# Side-chain replacements in a minibinder against an Acinetobacter DUF4123 protein

The surface considered here belongs to a DUF4123 domain-containing protein from Acinetobacter, and the sequence shown may be a single domain of it. Strands, short helical stretches and loops form the site, mixing charged side chains with hydrophobic ones. The binder has 87 residues. All structures and binding effects below are computed rather than measured, and may be mistaken.

Target sequence: MKNYYIIDLIHHKENEKILILYQHNQSVFQNSDSLFSTLSEYYLKDISPILCQVDKHDEIFISEFLDNKCESILFLQSSLSLSRLSQRLQNYMEFKTHDGRTGIIRLYDPRAFRNFNNMLKLKQKQNFWKDIFFIRGWDDINKNYYIEEHINNV

Starting binder: MKRVTFGFPFKSDGTIEQVAYLARKLAAMFSTGGIVPRPEPGDDPRETLERAKEILEEKLEDGDEDAEDALELVDDALEEAEEREEE

The two are predicted to dock like this:
């Protein structure tokens, strides 16, 4: 069982980004992956959502450092590896309209995640949630956290 | 690259289309929008900037001070676009 945060760097000033990336791993690239890394938006990685695998050392830092930026954060618990979870999420981040326009679904934004989850058809939801146990996001309207999960017959 | 509050470069290496897309993303960050359309050939980047400006102005009126930095980036891009059209 592994713990992950998605931290949307667009919410953070440059010095905050450096602290986030440094504190989450000894190497900027070993314990995190940009959710734009396989998308045409890869050139925006420095203001992208990043998927970070966390341990108990990082939990205290995240709680204290990001306390005013709750809307920049999703928490996920999953048995998937960092690379597999990152790719899973990226596979659901694109949409295409009937007239052929494409774009980014901001599933990593806690204000948007529940609407994204509700738009998934049953098969898509089963595929998305496979090996993802729950996702926690900040509800800025009610000033509390919500938890989403996929439970059959609920 | 230029110093921007959100750390994104603008100017010598950035196209107006890239800045308009950044502005659209910034506006989505301050709104509850769940989708960000990609730029298309034929899109007017000035219109994209104007739409982002409207959203950011609304958030600034609502007291979201962080929107002011994003709005400044959008206004700078709009001024540059106007100067190029005038020759």
């Amino acid at each position: 069982m592994k713990n992950y945060y998605i931290i949307d760097l667009i919410h953070h000033k440059e010095n905050e980004k450096i602290l986030i990336l440094y504190q989450h791993n000894q190497s900027v690239f070993q314990n995190s992956d940009s959710l734009f890394s396989t998308l045409s938006e890869y050139y925006l990685k420095d203001i992208s959502p990043i998927l970070c695998q966390v341990d108990k050392h990082d939990e205290i830092f995240i709680s204290e450092f990001l306390d005013n930026k709750c809307e920049s954060i999703l928490f996920l618990q999953s048995s998937l590896s960092l690379s597999r979870l990152s790719q899973r999420l990226q596979n659901y981040m694109e949409f295409k309209t009937h007239d052929g326009r494409t774009g980014i679904i901001r599933l990593y934004d806690p204000r948007a995640f529940r609407n994204f989850n509700n738009m998934l058809k049953l098969k898509q939801k089963q595929n998305f949630w496979k090996d993802i146990f729950f996702i926690r996001g900040w509800d800025d309207i009610n000033k509390n956290y919500y938890i989403e999960e996929h439970i059959n017959n609920v | 690259m230029k110093r921007v509050t959100f750390g994104f470069p603008f100017k010598s290496d950035g196209t107006i289309e890239q800045v308009a897309y950044l502005a659209r993303k910034l506006a989505a960050m301050f709104s509850t929008g769940g989708i960000v359309p990609r730029p298309e050939p034929g899109d007017d980047p000035r219109e994209t900037l104007e739409r982002a400006k409207e959203i950011l102005e609304e958030k600034l009126e609502d007291g979201d001070e962080d929107a002011e930095d994003a709005l400044e980036l959008v206004d700078d891009a709009l001024e540059e676009a106007e100067e190029r059209e005038e020759e």

Each trial is compared with the parent sequence, meaning the best design so far. The first parent cannot be placed reliably on the target.

## Trial 1: Q18->W and L22->I

Predicted effect on affinity, Q18->W with L22->I: essentially none. Both replacements lie in the binder's first helix, one adding an aromatic ring and the other moving a hydrophobic branch nearer the backbone. The binding mode remains uncertain, and neither is kept.

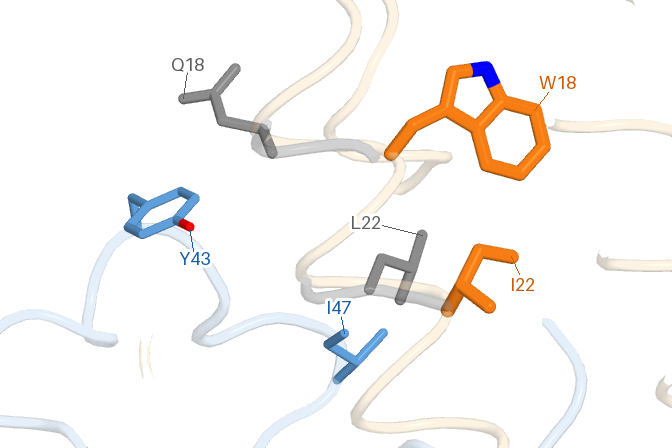
Q18->W and L22->I with target Y43 and I47; old side chains are gray, new ones orange and target residues blue. In every panel, a dashed line is a polar contact in that particular model; the text counts only contacts that most of the models share.

## Trial 2: F8->A, Y21->L and L26->Y

Relative to the parent sequence, F8->A, Y21->L and L26->Y are predicted to make the interaction weaker. A loop and the first helix each lose a ring, while position 26 of that helix gains one. Neither design has a dependable placement, so contacts cannot explain the loss. The parent stands.

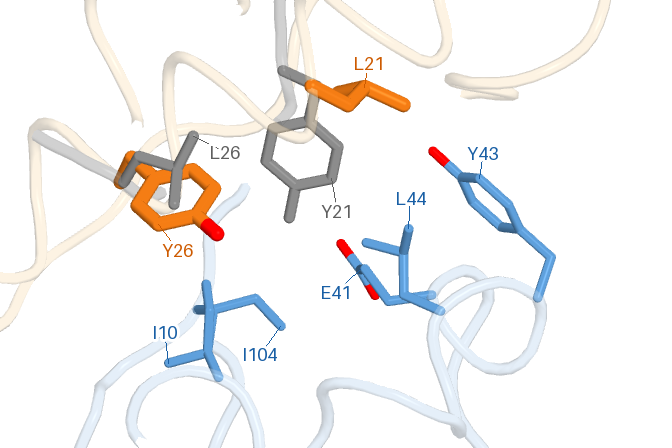
Y21->L and L26->Y with target I10, E41, Y43, L44 and I104.

## Trial 3: M29->A

Carrying M29->A, the modelled complex appears more stable than the parent's, and a defined binding mode emerges. A29, in the first helix, rests against target I10 and hydrogen-bonds through its backbone to target R111. Alanine suits a helix and probably allows a close approach that the long methionine obstructs. This variant becomes the parent.

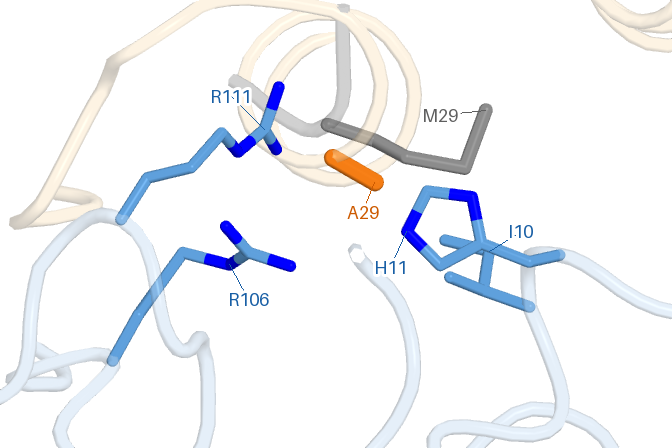
M29->A with target I10, H11, R106 and R111.

## Trial 4: R38->Q

Variant R38->Q, modelled against the target: a large loss in affinity. In the parent, this loop arginine forms salt bridges with target E41 and E94, lies against T102 and G103, and hydrogen-bonds to T102 and, through backbone, to R101. Glutamine is shorter and neutral, so it cannot supply the salt bridges, which plausibly explains why the binding mode becomes uncertain. R38 stays.

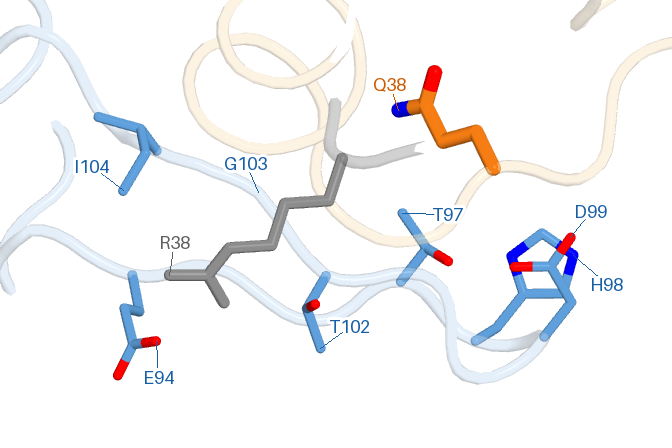
R38->Q, laid onto the earlier design's pose, with target E94, T102, G103 and I104.

## Trial 5: G34->F, R38->N and D43->Q

Predicted effect on affinity, G34->F, R38->N and D43->Q: strongly detrimental. All three are loop positions. In the parent, G34 hydrogen-bonds to the backbone of target R106, D43 forms a salt bridge with target R101, and R38 engages the two glutamates. The variant removes both charges, adds bulk at the glycine and has no reliable placement. Losing R38 may be enough to account for this, and the set is discarded.

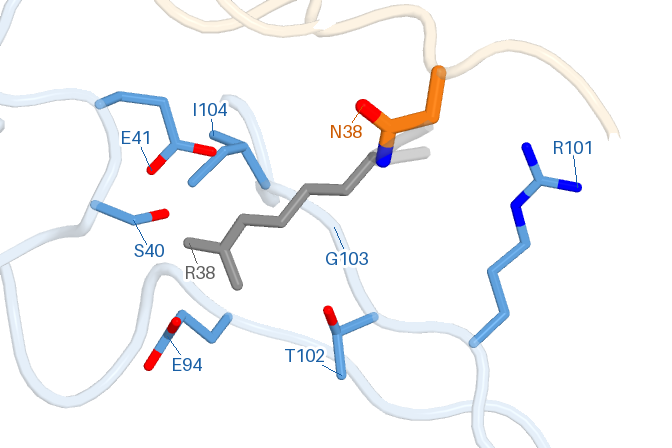
R38->N, laid onto the earlier design's pose, with target E41, E94, R101 and T102.

## Trial 6: A28->E

Relative to the parent sequence, A28->E is predicted to make the interaction weaker. A28, in the first helix, only grazes target R106 and R111. A glutamate might seem a natural partner for these arginines, yet the binder loses its defined placement. The longer side chain may crowd a close approach, although the contacts do not establish this. Alanine is retained.

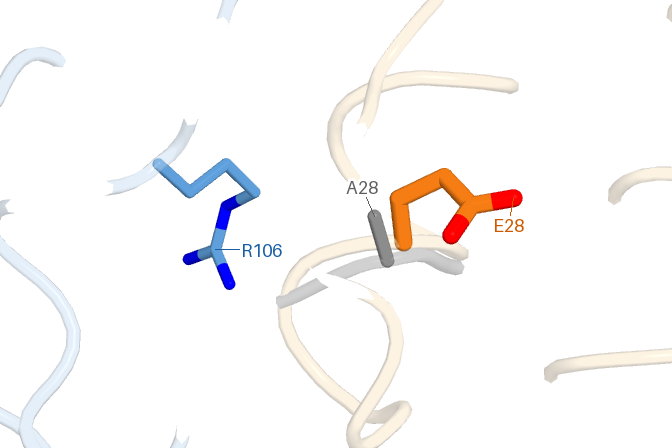
A28->E with target R106.

## Trial 7: A29->S, R38->A and E40->I

Carrying A29->S, R38->A and E40->I, the modelled complex appears far less stable than the parent's, and its geometry is uncertain. Serine puts a hydroxyl where alanine meets hydrophobic target I10, position 38 loses its charge, and isoleucine replaces a loop glutamate lying against target R101. The effects cannot be separated, though the result agrees with a need for R38. None is kept.

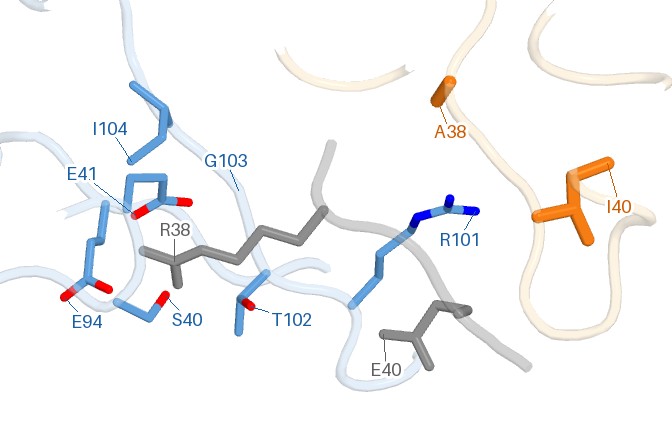
R38->A and E40->I, laid onto the earlier design's pose, with target E41, E94 and R101.

## Trial 8: Q18->M, A29->H and G34->Y

Variant Q18->M, A29->H and G34->Y, modelled against the target: a large loss in affinity, with no trustworthy placement. Q18 has no persistent target contact in the parent, whereas A29 and G34 sit directly against the target. Rings at these two small positions probably prevent a close fit, though neither is tested alone. The parent is unchanged.

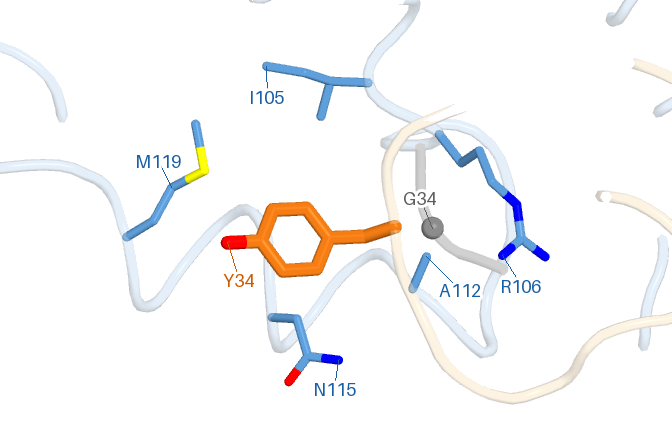
G34->Y with target I105, R106, A112, N115 and M119.

## Trial 9: Q18->E and G33->S

Predicted effect on affinity, Q18->E with G33->S: strongly beneficial. E18, in the first helix, now brushes target Y43, while loop residue S33 touches target R106 as lightly as the glycine does. A salt bridge from binder D69 to target K13 disappears. These contacts do not explain so large a gain. Serine might restrain the loop, or the added charge might help, but neither is isolated. Both pass into the new parent.

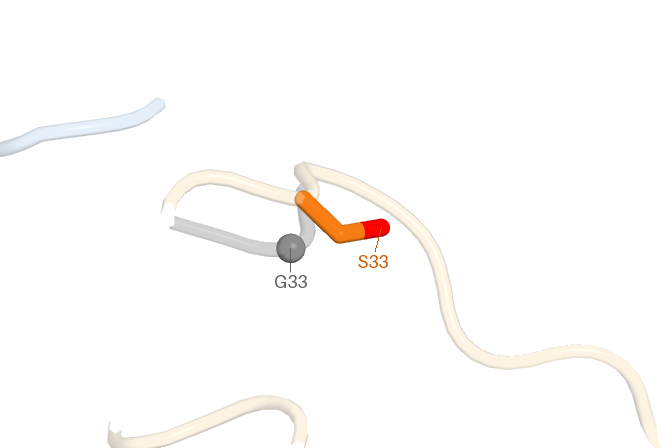
G33->S, with no target residue close enough to be drawn.

## Trial 10: K2->E, K25->W and V36->Y

Relative to the parent sequence, K2->E, K25->W and V36->Y are predicted to make the interaction much weaker. In the parent, K2 near the chain's start skims target K69, and K25 in the first helix lies against target F36 and L44. Strand residue V36 pairs its backbone with target I104 and leans on R106. The variant cannot be placed with confidence, perhaps because the large rings crowd the helix or disturb the strand pairing. All three are dropped.

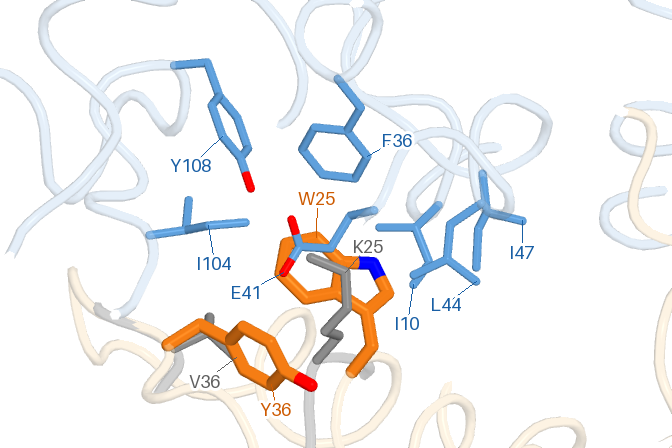
K25->W and V36->Y with target I10, F36, L44, I104 and Y108.

## Trial 11: K25->L, T32->G and T48->I

Carrying K25->L, T32->G and T48->I, the modelled complex appears more stable than the parent's. L25 trades the lysine's firmer contacts for light ones with target I10 and L44. Loop position 32, previously without a steady contact, now skirts target R106, D109, R111 and A112. Position 48, in the second helix, has no lasting contact before or after.

Elsewhere, binder F6 settles against target K13 and E14 and binder P9 against I47, while binder L22 leaves target L44. Removing a charge from a hydrophobic patch, or trimming the loop, may improve the seating, but the credit belongs to the set. It becomes the parent.

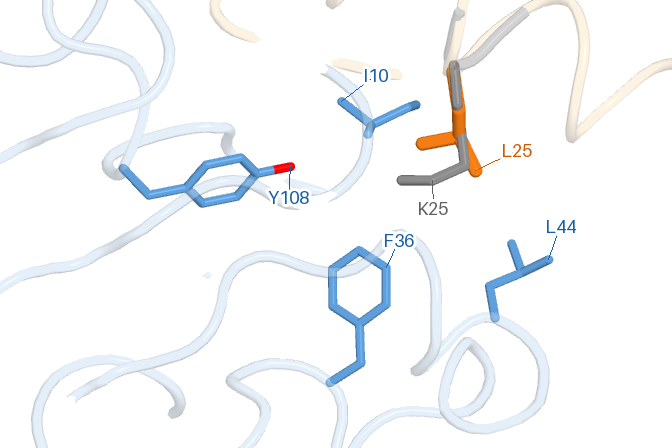
K25->L with target I10, F36, L44 and Y108.

## Trial 12: I35->F

Variant I35->F, modelled against the target: no appreciable change in affinity. In the binder's strand, I35 contacts target F95, and phenylalanine extends this to I105 and M119. Target R101 gains a salt bridge with binder D43 and a backbone hydrogen bond with R38, but also comes near the like-charged binder R24. The contacts of binder F6 with K13 and P9 with I47 are lost. Gains and losses may cancel, and I35 stays.

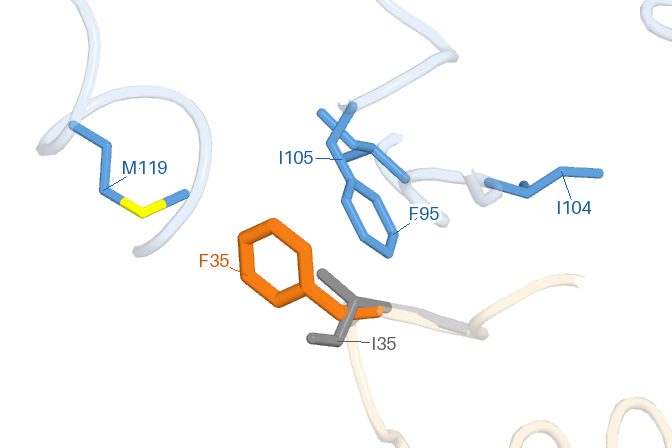
I35->F with target F95, I104, I105 and M119.

## Trial 13: R38->Q

Predicted effect on affinity, R38->Q in the present parent: strongly detrimental. The arginine still bridges target E41 and E94 and hydrogen-bonds to T102, and with glutamine the binding mode again becomes uncertain. The intervening improvements apparently cannot compensate for this charge, so R38 is kept.

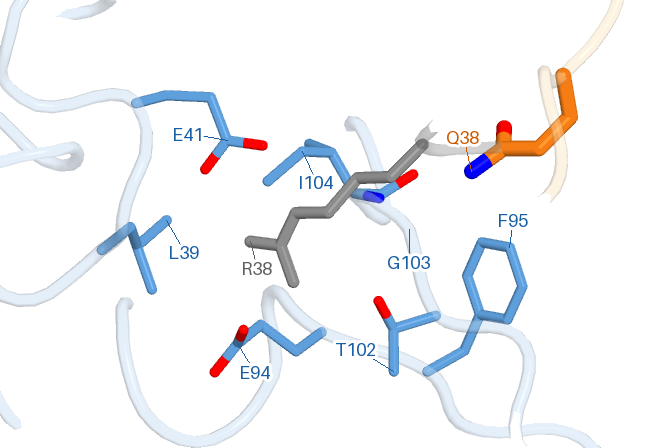
R38->Q, laid onto the earlier design's pose, with target E41, E94, T102 and G103.

## Trial 14: D13->A

Relative to the parent sequence, D13->A is predicted to make the interaction neither stronger nor weaker. Neither side chain at this loop position holds a steady target contact. The binder shifts, bringing its L22 against target I47 and taking its F6 away from target E14, with no evident net benefit. D13 remains.

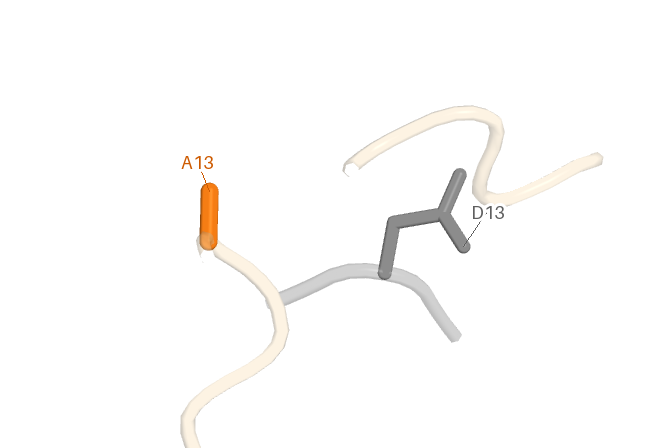
D13->A, with the old binder laid onto the new pose and no target residue close enough to be drawn.

## Trial 15: F6->L

Carrying F6->L, the modelled complex appears about as stable as the parent's. Loop residue F6 lies across target K13, E14, N15 and I18, with a backbone hydrogen bond to N15. The smaller leucine keeps only faint contact with K13 and E14, which suggests that this patch contributes little. The parent is retained.

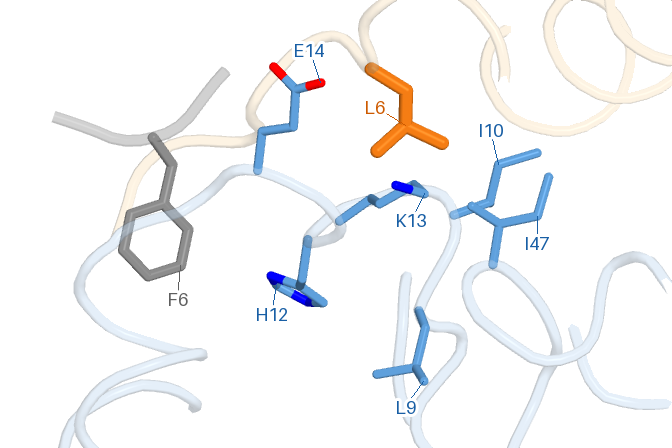
F6->L, with the old binder laid onto the new pose, beside target I10, H12, K13 and E14.

## The resulting design

The best design is the one from trial 11, carrying Q18->E, K25->L, M29->A, T32->G, G33->S and T48->I. Its interface is confidently modelled, and it is predicted to bind far better than the starting binder.

Final binder: MKRVTFGFPFKSDGTIEEVAYLARLLAAAFSGSGIVPRPEPGDDPREILERAKEILEEKLEDGDEDAEDALELVDDALEEAEEREEE

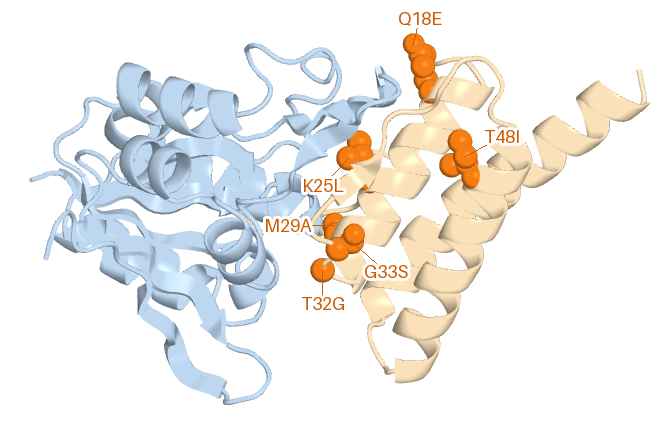
The whole final complex, with the target pale blue, the binder pale orange and side chains that differ from the start as orange spheres.

## What the target asks of a binder

The predictions most clearly favor arginine at binder position 38, bridging target E41 and E94 beside T102. Every variant without it fares far worse. They also favor a close backbone fit, with binder G34 and V36 pairing with target R106 and I104, and A28, A29, F30 and S33 hydrogen-bonding to R106 or R111. Small side chains suit this region, with alanine at 29 the best supported.

Hydrophobic contacts surround this core. Binder L26 and A29 meet target I10, P9 meets I47, and I35 and P37 meet F95. Binder Y21 adds a hydrogen bond to target E41, and D66 a salt bridge to K69. E18 with S33, and L25 with G32 and I48, are favored as groups, while positions 6, 13 and 35 tolerate the alternatives tried.

The predictions argue against neutralizing R38, placing glutamate at 28 or restoring methionine at 29. Large rings at 25, 29, 34 and 36 also look unfavorable, although that evidence comes only from combined replacements.